# Editing a minibinder against a DUF2846 domain-containing protein

The target is a DUF2846 domain-containing protein from Flavobacteriaceae.

Target sequence: MKKSLLLLIVLIQSTLAFAQPPAETSTVYFTRANALGALINFTYFDGEEAIGKFNGLGYFVYECEPGKHLFWARSENKSFVEADLKAGGTYLIDVVPKMGGLKASVRLIPVNVSDYKMKRIQKLVTRQEAKTFTEEELEEIQTDMAEVIARGMENYEKMQEKGKDVKQLHAEMTITEEDLLFEKKSKK

Starting binder sequence: MFKEEVSKKTNPSPPMLEFLDYLEVALKQFIRDNKMSEDKMIKEAKEDTREAFKQFAIDNGISLKDPKLITERNVSLKLVEDTIKEYFNQ

Here is the predicted structure of the unmutated complex.
Amino acid sequence: MKKSLLLLIVLIQSTLAFAQPPAETSTVYFTRANALGALINFTYFDGEEAIGKFNGLGYFVYECEPGKHLFWARSENKSFVEADLKAGGTYLIDVVPKMGGLKASVRLIPVNVSDYKMKRIQKLVTRQEAKTFTEEELEEIQTDMAEVIARGMENYEKMQEKGKDVKQLHAEMTITEEDLLFEKKSKK
Amino acid sequence: MFKEEVSKKTNPSPPMLEFLDYLEVALKQFIRDNKMSEDKMIKEAKEDTREAFKQFAIDNGISLKDPKLITERNVSLKLVEDTIKEYFNQ
Repeated sequence: MKKSLLLLIVLIQSTLAFAQPPAETSTVYFTRANALGALINFTYFDGEEAIGKFNGLGYFVYECEPGKHLFWARSENKSFVEADLKAGGTYLIDVVPKMGGLKASVRLIPVNVSDYKMKRIQKLVTRQEAKTFTEEELEEIQTDMAEVIARGMENYEKMQEKGKDVKQLHAEMTITEEDLLFEKKSKK
Repeated sequence: MFKEEVSKKTNPSPPMLEFLDYLEVALKQFIRDNKMSEDKMIKEAKEDTREAFKQFAIDNGISLKDPKLITERNVSLKLVEDTIKEYFNQ
């Protein structure tokens, strides 16, 4: 039993090692696990770069260079997260609805798994495949939303000038594969 | 419009009234932000609306079989369809 379990672990790790990317990158999950906001389309950016667009339930996985990033997204509203990413680190930004206001909106929430309700996200990631975007799709967003990108970056600059707080995805807020697994509690 | 039509059929709770306001504004944003055929838009908006009602029920501890909830959802689904049809008929 113990020898069989150890052999399985070694085989899995060996397979994963062959599949590892050649450069140390950082990985960010962007999740939409709350259906209240499903009608609202959100377009996602890393600085001036378009990285995704979708509405409804789902998620995508963004690989990028480590270090400082400005993640933001736009619908009627804009939502910003400053990030400082470790090489090889995996991170999570969740999209949640915000009710009560003149606009129906959604917000980006940088996740610390120690104090965040993970069940909906775990179900989402376990039950669906990540959304993907072609270079052509991203380039089309980049072109079509050039003015939106410029205004978004100007809005961010003004927030900095006024000393407004921006949500932070800190380098230590990493997640593991186990954090994304959906597990039911043992019956008592 | 959503609140008024639903209120003709049920006595919506305060959380449901807030949700209906959110849904109405979200539908307007969906129609503005998406370029697709009328039939496809209706299909997608209705599916998103069904999922939103399911989530509302979960968040508020309401059975998915609750007749009041079902009525409120069905009125809202009809409004989604009618609103999109009116948009395309103008």

Every structure and binding outcome here comes from computation rather than experiment.

## Q55L

Binder Q55, on helix 3, rests against target A35 and L36. Is the Q55L design predicted to bind more tightly than its parent, the starting binder?

Result: No, far less tightly. The design finds no reliable placement on the target, suggesting that this loop suits a polar amide better than a branched hydrocarbon.

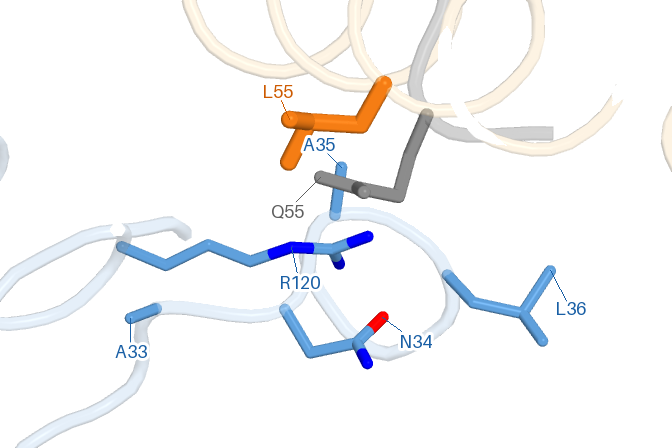
Q55L near target A35 and L36, with the old side chain gray, the new one orange and target residues blue. The close-ups each come from a single predicted structure, whose polar contacts are dashed; the discussion ignores those that don't recur across predictions.

## F30W

Binder F30, on helix 2, lies against target L39. Is predicted binding lost with F30W?

Result: Yes, it declines, and the binding arrangement becomes uncertain. Tryptophan's double ring may be too bulky here.

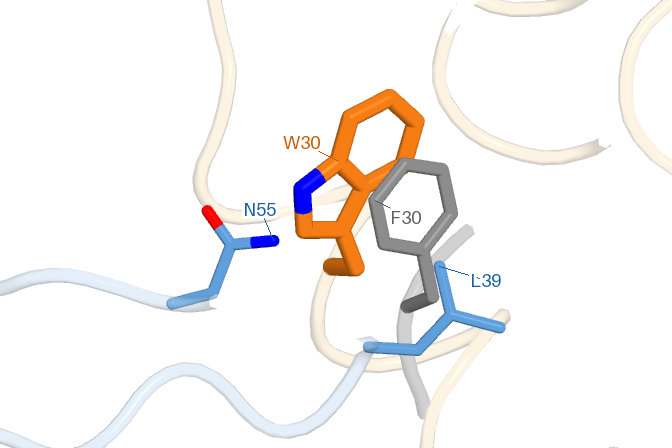
F30W beside target L39 and N55.

## D59K

Binder D59, on helix 3, forms a salt bridge with target R120. Is D59K harmful or helpful to the modelled complex?

Result: Very harmful. No convincing pose emerges, probably because lysine replaces attraction to the arginine with repulsion.

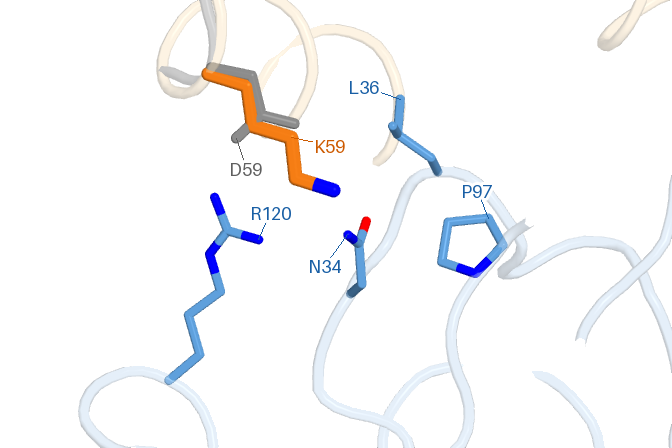
D59K laid onto the parent's pose, near target N34, L36 and R120.

## E51A + Q55I + D59E

On binder helix 3, E51 grazes target A35 and L57, Q55 meets target A35 and L36, and D59 pairs with target R120. Is this design expected to bind more tightly than the parent?

Result: No, much less tightly, with no dependable placement. Q55I resembles the damaging Q55L, but the three effects cannot be separated.

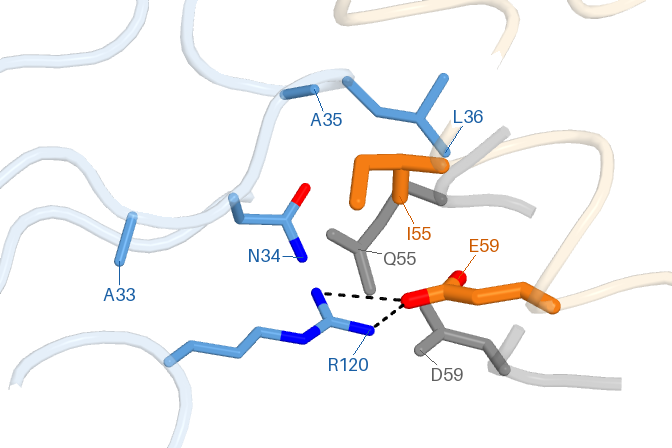
Q55I + D59E near target A35, L36 and R120.

## Y22F

Binder Y22, on helix 2, sits among target G37, I40, P97, M99 and A104 and hydrogen-bonds to the backbone of target S105. Is predicted binding lost with Y22F?

Result: No, it improves, and this design becomes the parent. The ring keeps its packing and adds target L36, while binder Q29 gains target I40 and switches its hydrogen bond from the backbone of target A104 to that of N41. Burying a hydroxyl in this largely nonpolar patch may cost more than its hydrogen bond repays.

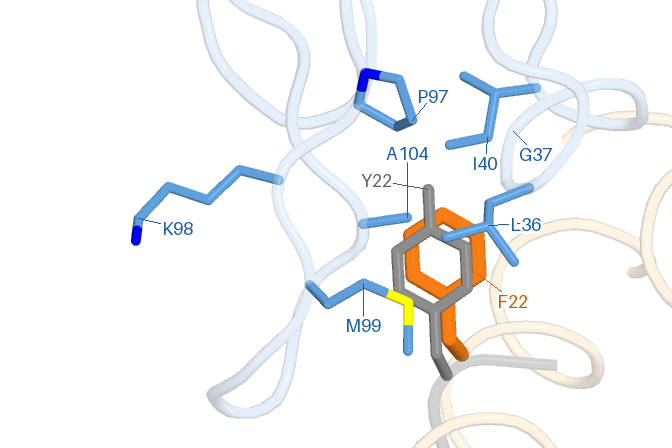
Y22F among target L36, I40, P97, M99 and A104.

## A52M

Binder A52, on helix 3, sits against target L36. Does A52M harm or help the modelled complex?

Result: It harms it greatly, leaving no trustworthy pose. Alanine probably lets the helix approach more closely than methionine allows.

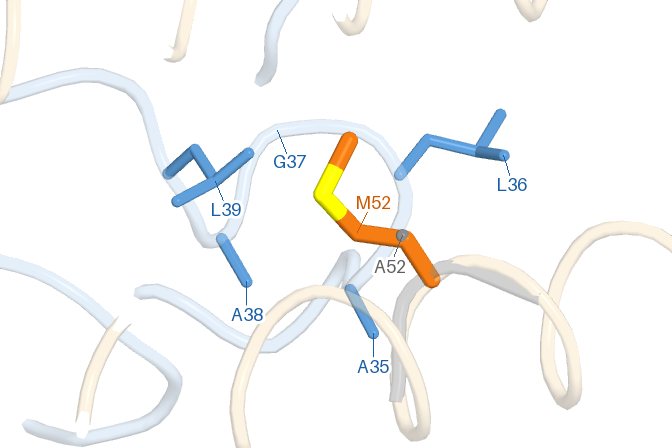
A52M laid onto the parent's pose, beside target residues A35 to L39.

## E51L

Binder E51 only brushes target A35 and L57. Is the E51L design predicted to bind more tightly than the parent?

Result: No, about as tightly, so the parent stays. Leucine settles against target L57, but binder L23 loses target L39, and the two changes may cancel.

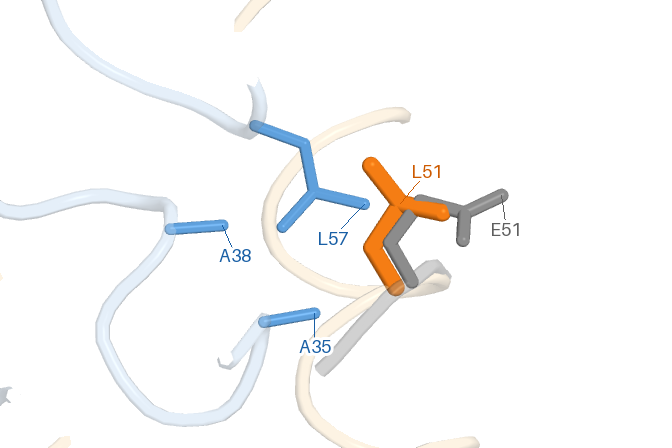
E51L near target A35, A38 and L57.

## V25F + A52M + Q55E

Binder V25, on helix 2, lightly touches target E76, L102 and A104. Binder A52 and Q55 both meet target L36, and Q55 also meets target A35. Is predicted binding lost with these edits?

Result: Yes, it falls sharply, and the binder sits differently. Its F25 finds no lasting partner, M52 contacts target L36, and E55 forms a salt bridge with target K117. A52M, damaging alone, is a plausible contributor.

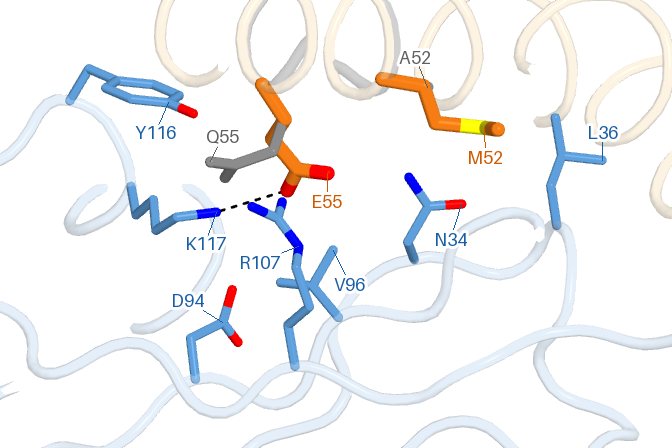
A52M + Q55E, with the parent laid onto the new pose, near target L36, Y116 and K117.

## D33E + D48F + Q55E

Binder D33, on helix 2, contacts target N41 and makes a backbone hydrogen bond to target K53. On binder helix 3, D48 meets target A38 and L39, and Q55 meets target A35 and L36. Is the combination harmful or helpful to the modelled complex?

Result: Helpful, and it becomes the parent. Binder F48 lies against target L39 and G56. Binder E55 contacts target N34, hydrogen-bonds to the backbone of target A35 and forms a salt bridge with target R120, while binder E33 sits near the like-charged target E76. Replacing a charge with a ring beside target L39 plausibly helps, but no edit is tested alone.

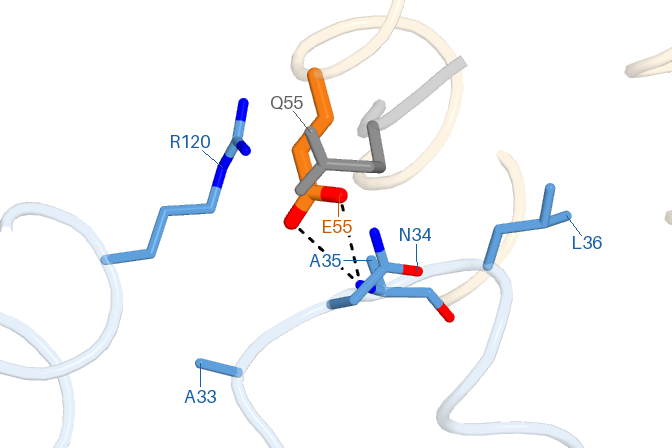
Q55E near target N34, A35 and R120.

## F30L

Binder F30 still leans on target L39. Is the F30L design expected to bind more tightly than the parent?

Result: No, less tightly. Leucine only skims target L39 and N55. Since tryptophan also fares worse, phenylalanine seems to offer reach without excess bulk.

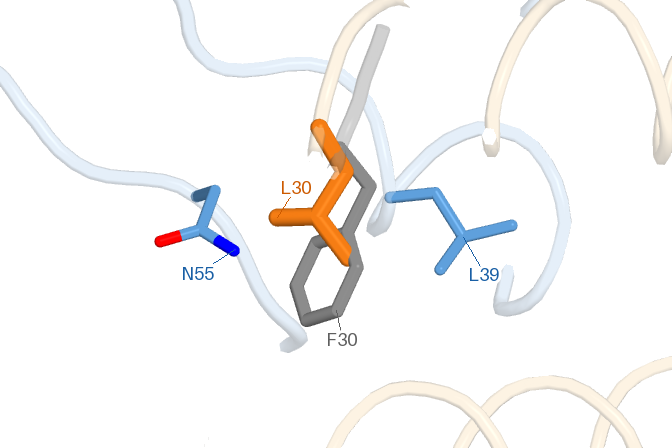
F30L beside target L39 and N55.

## L27I

Binder L27, on helix 2, makes marginal contact with target L39. Is predicted binding lost with L27I?

Result: No, it is preserved, though the edit is not kept. Isoleucine meets target L39 more fully, yet either aliphatic side chain appears adequate.

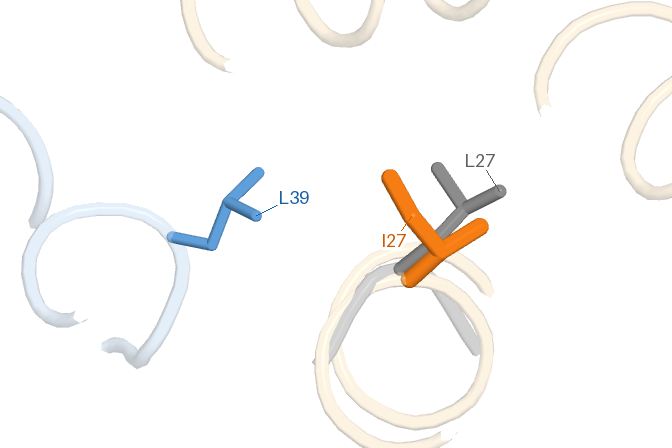
L27I beside target L39.

## Q29W

Binder Q29, on helix 2, rests against target I40 and E76. Is Q29W harmful or helpful to the modelled complex?

Result: Harmful. Tryptophan keeps those partners and adds target R74, S75 and A104, and binder V25 gains target L102. However, binder F22 and V25 both lose target A104, so the large ring may gain its contacts at its neighbours' expense.

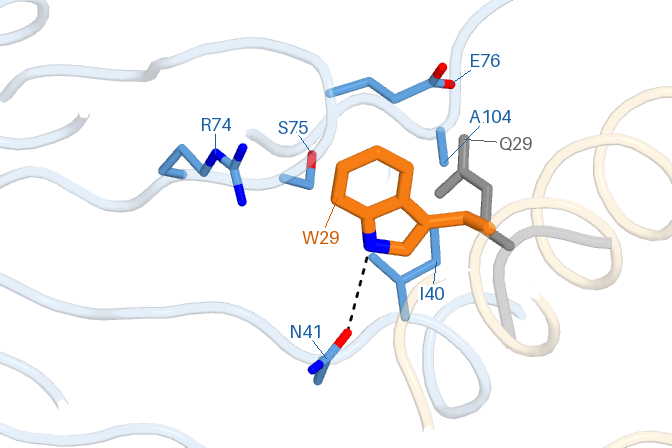
Q29W among target I40, R74, S75, E76 and A104.

## E55Q

Binder E55 contacts target N34, A35 and R120, with a hydrogen bond to the A35 backbone and a salt bridge to R120. Is the E55Q design predicted to bind more tightly than the parent?

Result: Yes, more tightly, and it becomes the parent. Glutamine returns to target A35 and L36, binder Q29 regains its hydrogen bond to target N41, and binder V25 meets target L102, although some packing elsewhere is lost. The salt bridge may not repay the cost of stripping water from glutamate. The earlier combined gain therefore appears to come from D33E, D48F or both.

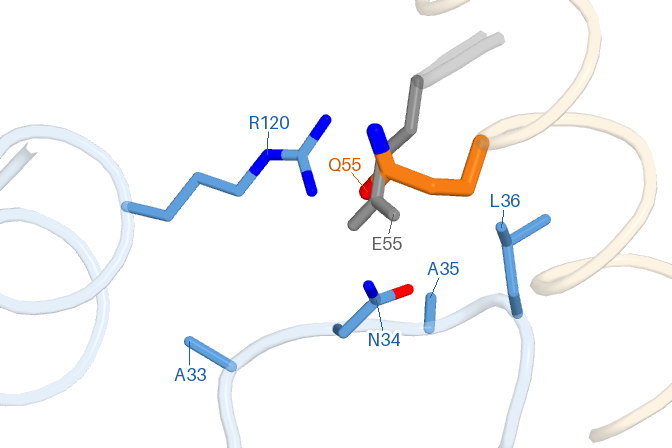
E55Q near target A35, L36 and R120.

## E51L with E33 and F48 present

In this parent, binder E51 just grazes target A35. Is predicted binding lost with E51L?

Result: No, it improves, and the edit is carried forward. Leucine also just grazes target A35, so contacts do not explain the gain. The same edit is neutral in the earlier parent, suggesting that its value depends on the surrounding residues.

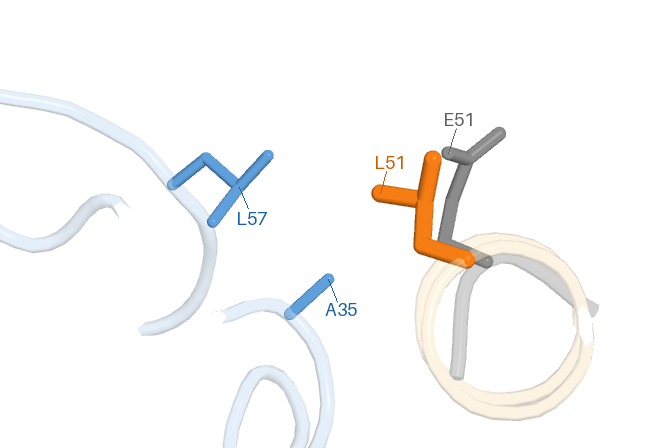
E51L near target A35 and L57.

## R32L

Binder R32, on helix 2, forms a salt bridge with target E76. Does R32L harm or help the modelled complex?

Result: It harms it. Leucine has no stable target partner. Binder Q29 loses packing against target N41 and E76, and binder L27 loses target L39, though binder F19 gains target M99. The charge pair probably steadies this part of the helix.

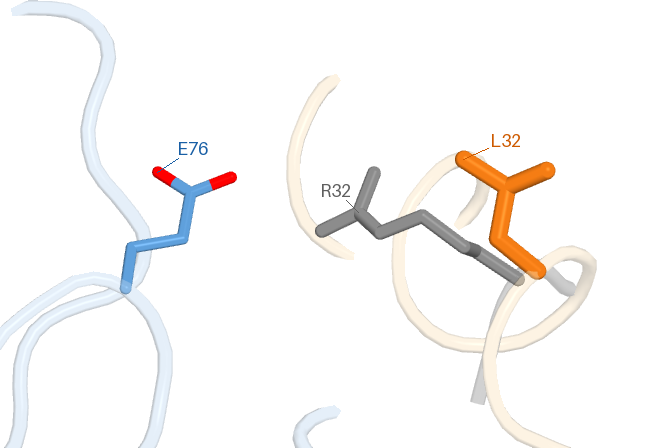
R32L beside target E76.

## L27Y + K35Y + F48L

Binder L27 now rests on target L39, binder K35 lies in a loop without lasting target contact, and binder F48 covers target A38, L39, N55 and G56. Is this design expected to bind more tightly than the parent?

Result: No, far less tightly. Binder Y27 only skims target L39, Y35 remains unengaged, and L48 keeps just target A38 and L39. Binder E33 gains a salt bridge with target K53, but binder N34 loses its hydrogen bond to target N55, and binder A52 loses target L36. Poorer packing around target L39 and N55 is a likely cause, though no single edit can be blamed.

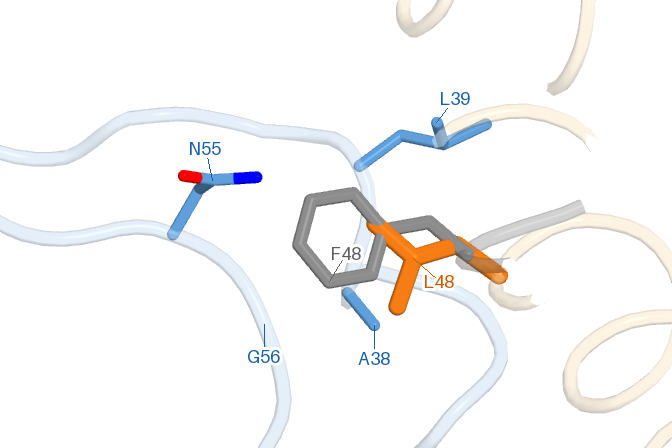
F48L near target A38, L39, N55 and G56.

## What this target wants from a binder

The best design is Y22F + D33E + D48F + E51L, predicted to bind far better than the start through a confidently modelled interface.

Final binder sequence: MFKEEVSKKTNPSPPMLEFLDFLEVALKQFIRENKMSEDKMIKEAKEFTRLAFKQFAIDNGISLKDPKLITERNVSLKLVEDTIKEYFNQ

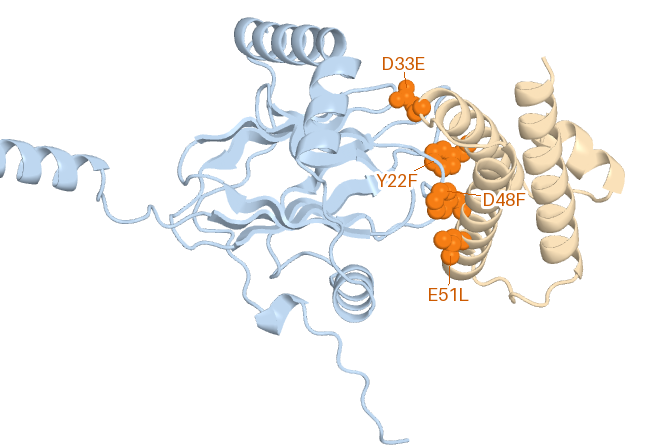
The final complex, with the target pale blue, the binder pale orange and side chains that differ from the start as orange spheres.

The predictions favor a nonpolar face on binder helices 2 and 3, covering the target loop from A35 to I40. Phenylalanine suits binder position 22, between that loop and target P97 and M99, and position 30, beside target L39. Binder F48 also fits against target L39, although its contribution is never isolated. Binder F19, V25, A26 and L27 complete the face, along with a small alanine at 52. Leucine at binder position 51 helps in the final context.

Around this face, the predictions favor glutamine at binder positions 29 and 55, and complementary charges: binder R32 with target E76, and binder D59 with target R120. In the final model, binder E33 also pairs with target R74.

They disfavor added bulk at binder positions 29, 30 and 52, a smaller leucine at 30, a branched nonpolar or acidic side chain at 55, and losing the charge at 32 or reversing it at 59.